Substitutions in a nanobody against Rhodovulum Acb1

The site on the anti-CBASS protein Acb1 from Rhodovulum posed a problem of mixed chemistry. Its strands carried histidines, arginines and an aspartate, while the surrounding loops were rich in proline, glycine and aliphatic residues. A binder had to cover the nonpolar surface while compensating any polar groups it took out of water. The structures and binding changes described here were all predicted by computation, and none was observed in an experiment.

Target sequence: MDHTAGRCPFAAQRETHSGVHPLHLRRSILNREILRPVLRQLGLGTMPDDPHVTLAHSLAPVDWGLKVFAPDPHRIAITPQRPRFERGAAGGVDLVFGAPELEARWQALRDAGAVWDLPPFVPRVAFGPAPAELPSICFFAGPVLFGPEWRATPGCVGADAPHHPAKA

Starting nanobody: EVQLVESGGGVVQPGRSLRLSCAASGFTFSSSPMHWVRQAPGKGLEWIGWIDYDGTKKYNPSLKSLVTISRDDSTNTLYLQMNSLRAEDTAIYYCARITRDYGNPFFLRWGKGTLVTVSS

In silico complex, binder last:
Amino acid sequence: MDHTAGRCPFAAQRETHSGVHPLHLRRSILNREILRPVLRQLGLGTMPDDPHVTLAHSLAPVDWGLKVFAPDPHRIAITPQRPRFERGAAGGVDLVFGAPELEARWQALRDAGAVWDLPPFVPRVAFGPAPAELPSICFFAGPVLFGPEWRATPGCVGADAPHHPAKA
Amino acid sequence: EVQLVESGGGVVQPGRSLRLSCAASGFTFSSSPMHWVRQAPGKGLEWIGWIDYDGTKKYNPSLKSLVTISRDDSTNTLYLQMNSLRAEDTAIYYCARITRDYGNPFFLRWGKGTLVTVSS
């Protein structure tokens, strides 16, 4: 039942493979209070635990020793452009916006050899269940303060996904 | 329910070719990027390659001259063509995709795999 845990390509492994690994990079929003108008517009009462954008999601492994694939240690301030709502996966809602700085970082990762495993890239933050009608105007004003990049460990499930973790 | 079912594995001699299939259901295959990965005995998963929904491809550099990935959106089927097989290509081969839940978890999902054994 739990046989998938040791086979996850995102799970920590001993470095027996020349430093080439999948890459999942995120930046968290540090000044989360700017999201309160967004939550009100969506009818959501609870701030997500870690609102963030994803800049890399590549099961295709990359050399973590290359500087382009190292997490950027700096905070950045972003003014979102043309913020809007889109229906997200699994009945959720995404806050979607333009951000040339994030778009350039995504493109640099792609140019260096990461793939992009997700729908076409645009900066986005996922929220909980979508309301029946999405607001036609989105009030998401900056500056948004994003933290340093960090490498995330996405979840992994095998063919028996509904049974993971085991029924205990 | 999402299902990925790999097939086409078996015992083959070194130098031969083999084509693996992955039957997909329970999601919109034609809009999903897809991966092939493998696991040799006693090793972790190794990425083989990826194909985007528009047919753009990328391969593990160590394998790129030996493999070709293709997709048939009309039959929801992903393929892996492998040529010039070597003993080190003995592994369980899996197709995989990324899915997500709202609230941002991303999940790698893969099938039960198909065994390829390359031996004289």

Numbering runs sequentially along each chain and follows no antibody convention. Each variant was made from, and compared with, the baseline, meaning the best design up to that point.

1. The first variant changed tyrosine 53 to lysine in CDR2 and arginine 109 to tyrosine in CDR3. The original residues rested on the target's Pro120 and Val157, respectively. Here the pair lowered predicted binding and was dropped. Both new side chains kept the same partners, and binder Ile98 gained target Leu59, so the contacts did not explain the loss.

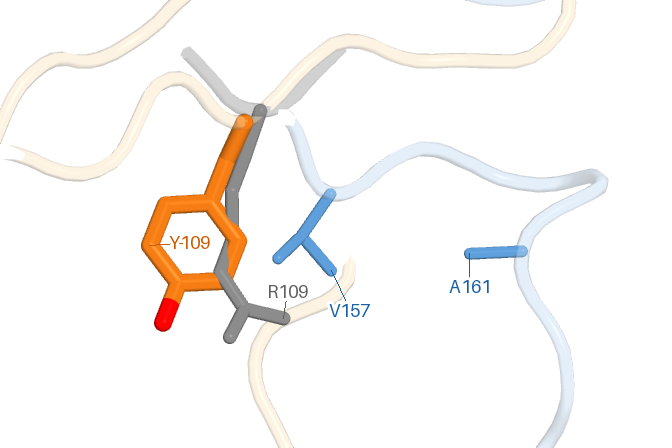
Arginine 109 to tyrosine near target Val157 and Ala161, with the old side chain gray, the new one orange and target residues blue. Dashes in these pictures mark polar contacts in a single prediction; the discussion ignores those that don't recur across predictions.

2. Tryptophan 50 to tyrosine in CDR2 came with glycine 103 to alanine in CDR3. Trp50 lay against target Val115, while Gly103 had no lasting contact. The variant's modelled affinity was lower than the baseline's. Tyr50 still met the valine and Ala103 found no partner. A smaller ring may have covered the valine less well, or alanine may have restricted the loop.

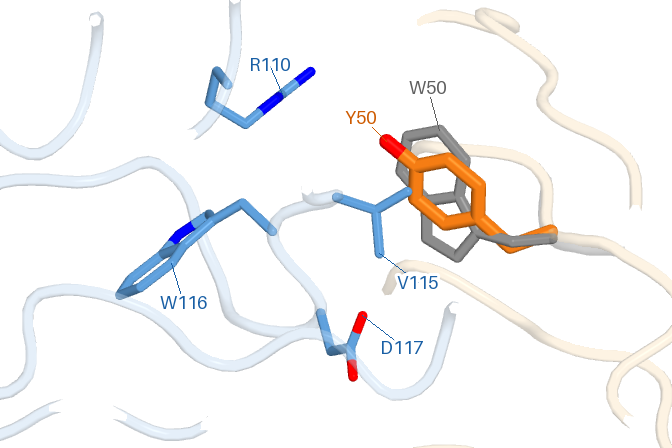
Tryptophan 50 to tyrosine, with target Arg110, Val115, Trp116 and Asp117.

3. Phenylalanine 106 to glutamate replaced a CDR3 residue that sat against target His24, His57 and Leu118 and made a backbone hydrogen bond to Gly155. Following this substitution, the complex showed improved predicted binding, and Glu106 entered the baseline. The carboxylate formed a salt bridge with target Arg26 and a hydrogen bond to Thr54. Satisfying this polar pocket apparently outweighed the loss of both the backbone bond and a salt bridge between binder Arg100 and target Asp94.

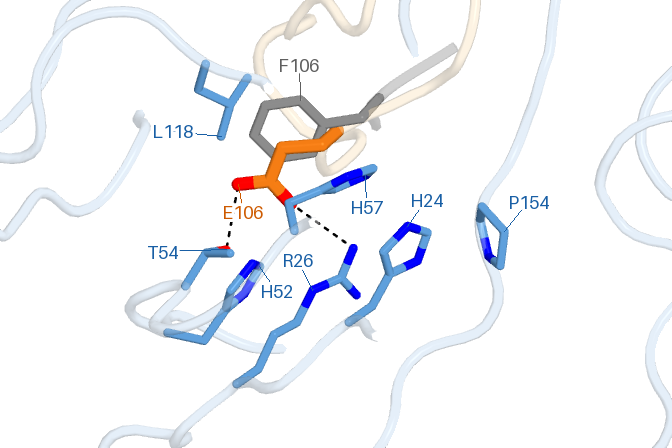
Phenylalanine 106 to glutamate among target His24, Arg26, Thr54, His57 and Leu118.

4. Proline 33 to asparagine in CDR1 was paired with isoleucine 98 to leucine in CDR3. Both original residues touched target Asp117 and Leu118, and the isoleucine also reached His57. Against the target, the pair made for a far worse predicted binder. No reliable bound arrangement emerged, so there were no new contacts to interpret and neither substitution could be singled out.

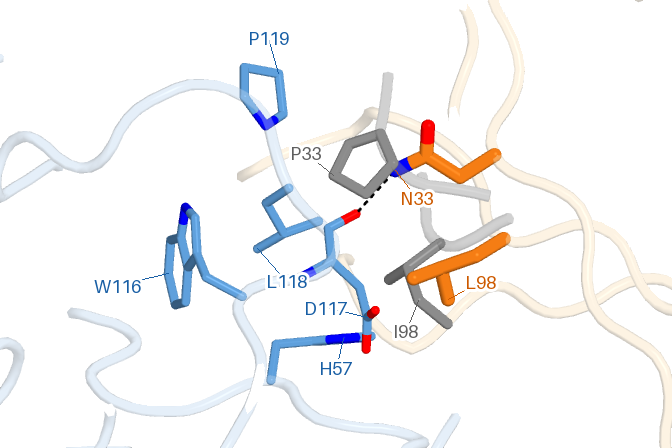
Isoleucine 98 to leucine and proline 33 to asparagine, with target His57, Asp117 and Leu118.

5. Tryptophan 50 to leucine and glycine 103 to methionine altered the ring on target Val115 and the glycine that lacked a partner. Together they rendered the binder less sticky in the model. Leu50 retained the valine, and Met103 reached target Lys167. As in variant 2, losing either the broad indole or the glycine's flexibility could have been responsible.

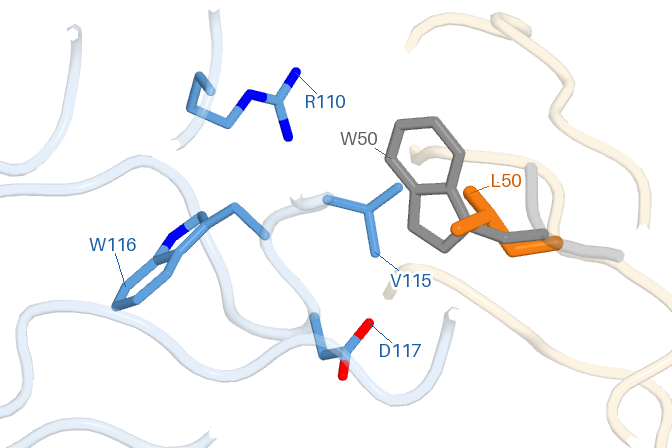
Tryptophan 50 to leucine, with target Arg110, Val115, Trp116 and Asp117.

6. Asparagine 104 to aspartate and phenylalanine 107 to valine both fell in CDR3. Asn104 only grazed target Pro165 and Ala166, while Phe107 covered target Gly155 and Val157. Here the substitutions kept predicted binding about steady, and the baseline stood. Asp104 brushed target Gly155, Val107 lay on target Cys156 and Val157, and binder Pro105 gained target His52. Both positions seemed tolerant, although opposing effects could have cancelled.

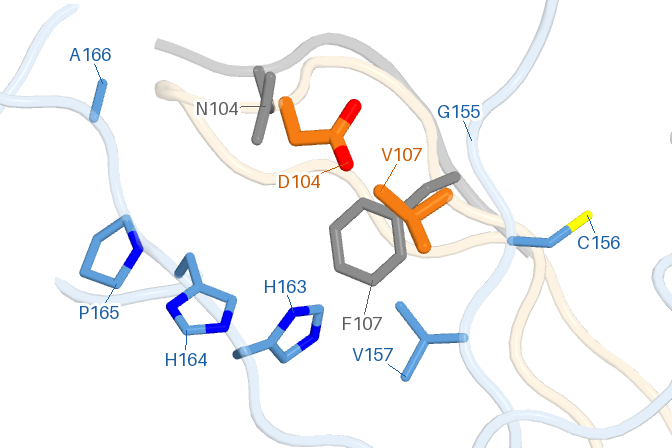
Phenylalanine 107 to valine and asparagine 104 to aspartate, with target Gly155 to Val157 and His163 to Ala166.

7. Leucine 108 to phenylalanine enlarged a CDR3 residue that contacted target Phe10 and Cys156 and paired its backbone with Gly155 and Val157. Computed affinity came out below the baseline's. Phe108 kept all these interactions and added target Pro9 and Leu59, so lost contact was not the explanation. The rigid ring may have fitted the space less comfortably than leucine.

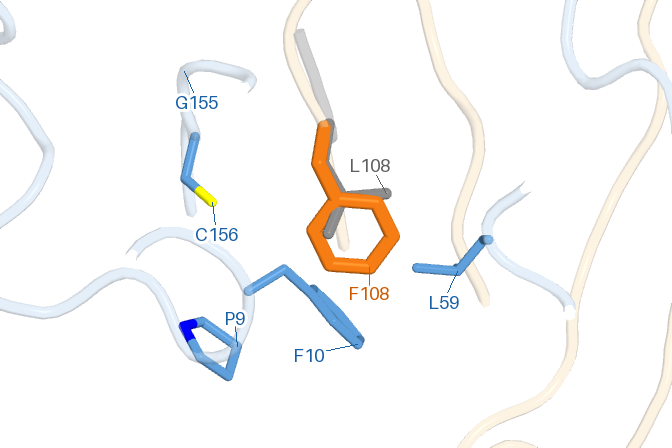
Leucine 108 to phenylalanine among target Pro9, Phe10, Leu59, Gly155 and Cys156.

8. Phenylalanine 107 to leucine removed the ring lying over target Gly155 and Val157. Following the substitution, modelled binding was essentially unchanged, and Phe107 stayed. Leu107 touched only the glycine. Taken with the earlier valine, this suggested that the position did not need an aromatic ring.

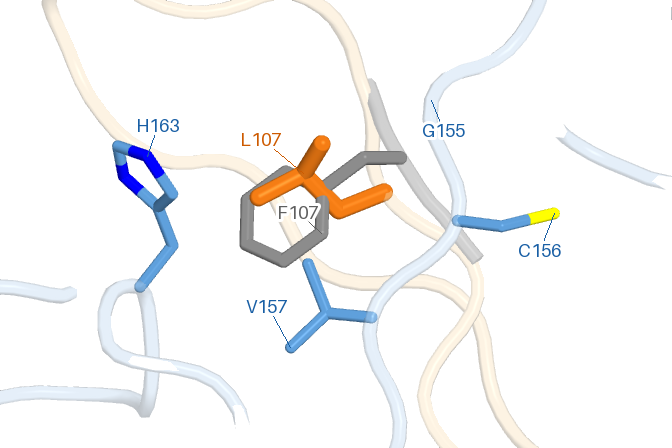
Phenylalanine 107 to leucine, with target Gly155, Cys156, Val157 and His163.

9. Arginine 100 to tyrosine was combined with proline 105 to glycine in CDR3. Arg100 lay against target Leu118 and Arg124, bringing like charges close together, while Pro105 skimmed target Arg26. The pair made for a better predicted binder, and both were carried forward. Tyr100 lightly touched target Ala89, Asp94, Leu118 and Arg124, and Gly105 remained at the edge of target Arg26. Relief of charge repulsion was a plausible reason, though a freer backbone at 105 may also have contributed.

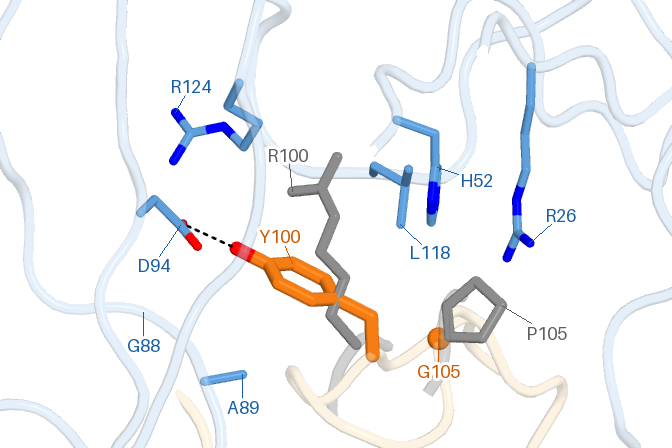
Arginine 100 to tyrosine and proline 105 to glycine, with target Arg26, Ala89, Asp94, Leu118 and Arg124.

10. Glutamate 106 to valine came with arginine 109 to tyrosine. In this baseline Glu106 formed a salt bridge with target Arg26 and hydrogen bonds to His24, Thr54 and the Gly155 backbone, whereas binder Arg109 only brushed the target around Val157. The substitutions left the binder far less sticky in the prediction. Val106 kept the backbone bond and the packing against target His24, His57 and Leu118, and Tyr109 settled on target Val157. The likeliest cost was covering a polar pocket with a side chain that could not bond to it.

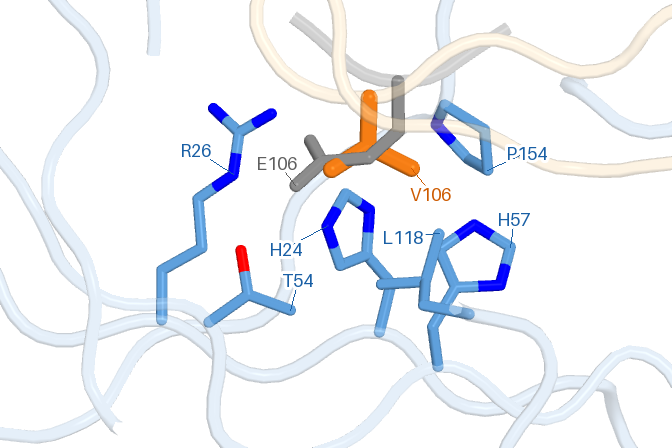
Glutamate 106 to valine among target His24, Arg26, Thr54, His57 and Leu118.

11. Histidine 35 to arginine in CDR1 accompanied glutamate 106 to glutamine. His35 touched target Leu59 and hydrogen-bonded to Asp117, while the glutamate paired with target Arg26. Here the substitutions lowered predicted binding sharply, and the nanobody could not be placed with confidence. Arginine may have been too long for the histidine's place, and glutamine lacked the charge for a salt bridge, but their effects could not be separated.

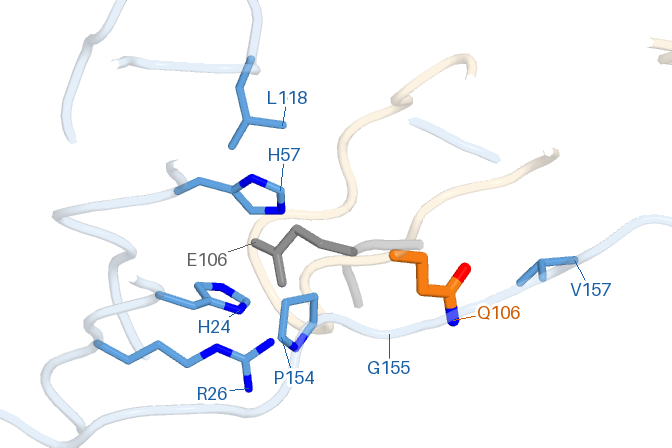
Glutamate 106 to glutamine, with target His24, Arg26, His57 and Gly155.

12. Proline 33 to asparagine and glutamate 106 to phenylalanine changed the contact with target Asp117 and Leu118 along with the polar network around target Arg26. The variant's expected affinity was far below the baseline's. The model gave no dependable complex, as had happened before with Asn33, although the missing carboxylate probably added to the damage.

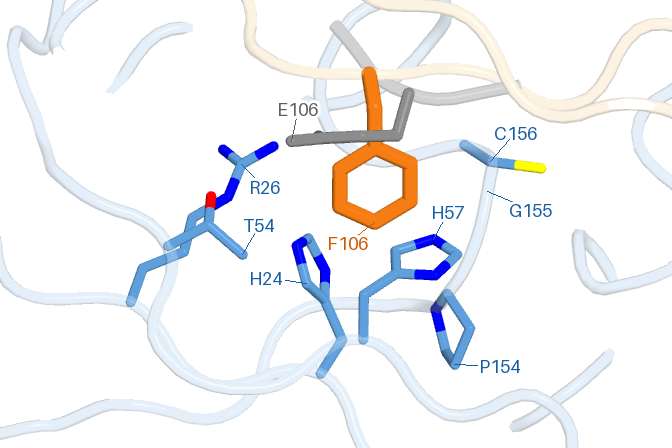
Glutamate 106 to phenylalanine, with target His24, Arg26, Thr54, His57 and Gly155.

13. Glutamate 106 to phenylalanine was next paired with arginine 109 to tyrosine, replacing the partner of target Arg26 and a residue loosely associated with target Val157. Following these substitutions, the modelled complex showed greatly impaired binding. Phe106 contacted target His24, Thr54, His57, Leu118 and Pro154, and Tyr109 hydrogen-bonded to the backbone of target Pro162, while binder Leu108 lost target Cys156. In keeping with variant 3, filling the pocket seemed a poor substitute for matching its charge.

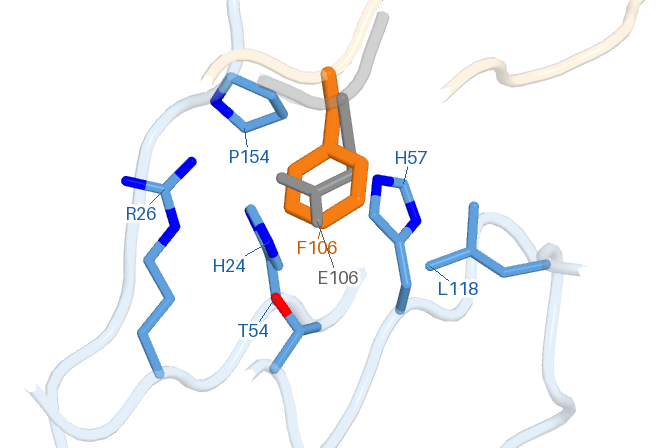
Glutamate 106 to phenylalanine among target His24, Arg26, Thr54, His57, Leu118 and Pro154.

14. Tyrosine 100 to methionine exchanged a ring in light contact with target Ala89, Asp94, Leu118 and Arg124 for a flexible thioether. This made for a predicted binder of about the same strength, and Tyr100 was retained. Met100 grazed target Ala89 and Ala90, and binder Tyr102 also picked up Ala90. That two such different neutral residues performed alike suggested that the gain in variant 9 had not depended on the ring.

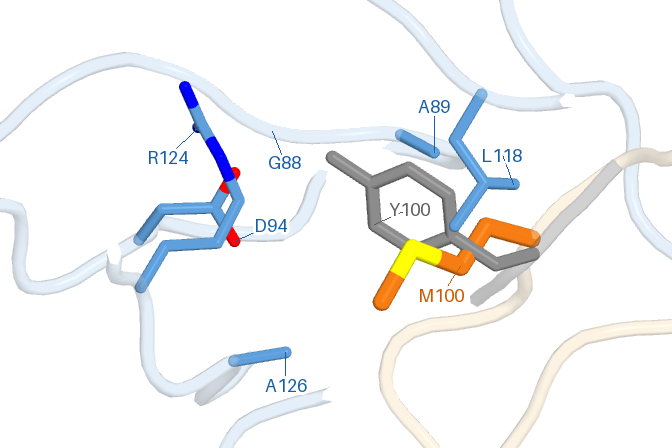
Tyrosine 100 to methionine, with target Ala89, Asp94, Leu118 and Arg124.

15. Proline 33 to glutamate, on its own, changed the CDR1 residue resting on target Asp117 and Leu118. It rendered the binder far less sticky in the computation, with no trustworthy bound structure. A carboxylate could have repelled the aspartate, but both variants carrying neutral Asn33 had also fared badly. Loss of proline's compact nonpolar ring or its backbone constraint would fit all three.

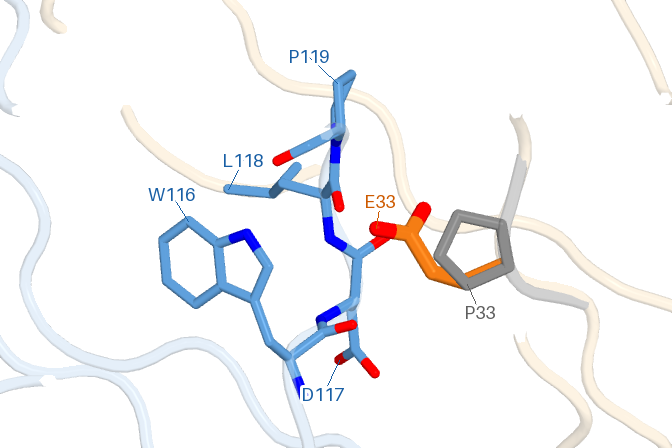
Proline 33 to glutamate, laid onto the earlier design's pose beside target Trp116, Asp117, Leu118 and Pro119.

16. Serine 31 to valine in CDR1 came with aspartate 52 to serine in CDR2. Neither original residue had a persistent target contact. Here the pair raised predicted binding, and both joined the baseline. Val31 and binder Tyr53 now lay against target Pro119, and binder Tyr100 engaged target Asp94, while binder Tyr102 lost target Gly91. Ser52 made no steady contact. Nonpolar cover for the proline may have helped, as may removing a negative charge from the binder near the target's Asp117 loop.

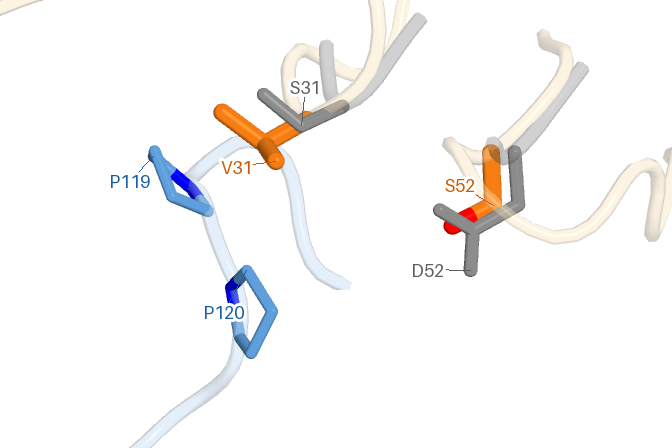
Serine 31 to valine and aspartate 52 to serine, with target Pro119 and Pro120.

17. Glutamate 106 to valine and arginine 109 to tyrosine were applied to the new baseline. Glu106 still bonded to target His24, Arg26 and Thr54, and Arg109 still skimmed the region of target Val157. Predicted affinity was far lower than the baseline's, and the pair was rejected. Val106 held the backbone bond to target Gly155 and Tyr109 lay on target Val157, with some reshuffling of contacts elsewhere. As in variant 10, the lost carboxylate interactions were the probable cause.

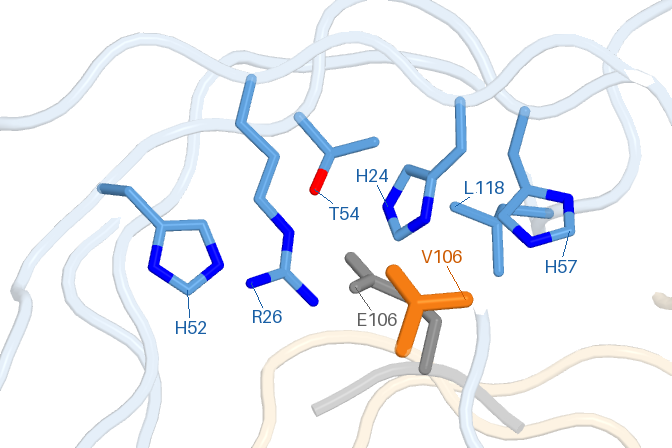
Glutamate 106 to valine among target His24, Arg26, His52, Thr54, His57 and Leu118.

The best design overall was variant 16, which carried serine 31 to valine, aspartate 52 to serine, arginine 100 to tyrosine, proline 105 to glycine and phenylalanine 106 to glutamate. It was predicted to bind far better than the starting nanobody, and its interface was modelled with confidence.

Final nanobody: EVQLVESGGGVVQPGRSLRLSCAASGFTFSVSPMHWVRQAPGKGLEWIGWISYDGTKKYNPSLKSLVTISRDDSTNTLYLQMNSLRAEDTAIYYCARITYDYGNGEFLRWGKGTLVTVSS

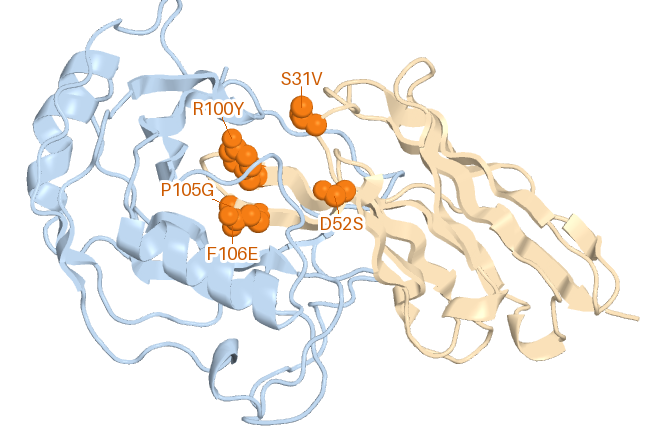
The whole final complex, with the target pale blue, the binder pale orange and the side chains that differ from the start as orange spheres.

The predictions most clearly favored glutamate at binder position 106, where it paired with target Arg26 and hydrogen-bonded to His24 and Thr54. They also favored proline at 33, against target Asp117 and Leu118, and leucine over phenylalanine at 108, where CDR3 paired its backbone with the target's Gly155 to Val157 strand. A neutral residue at 100 with glycine at 105, and valine at 31 with serine at 52, were favored as pairs. Position 107 accepted smaller hydrophobic side chains.

Binder His35, Trp50, Tyr53 and Ile98 also carried the modelled interface, and variants replacing them did worse, though always with a second substitution present. Tyr102 and the framework residues Leu45, Trp47 and Trp110 supplied further packing but were never varied. On these predictions, the main things to avoid were a neutral side chain at 106, replacement of Pro33, extra bulk at 108 and, more tentatively, a positive charge beside target Arg124.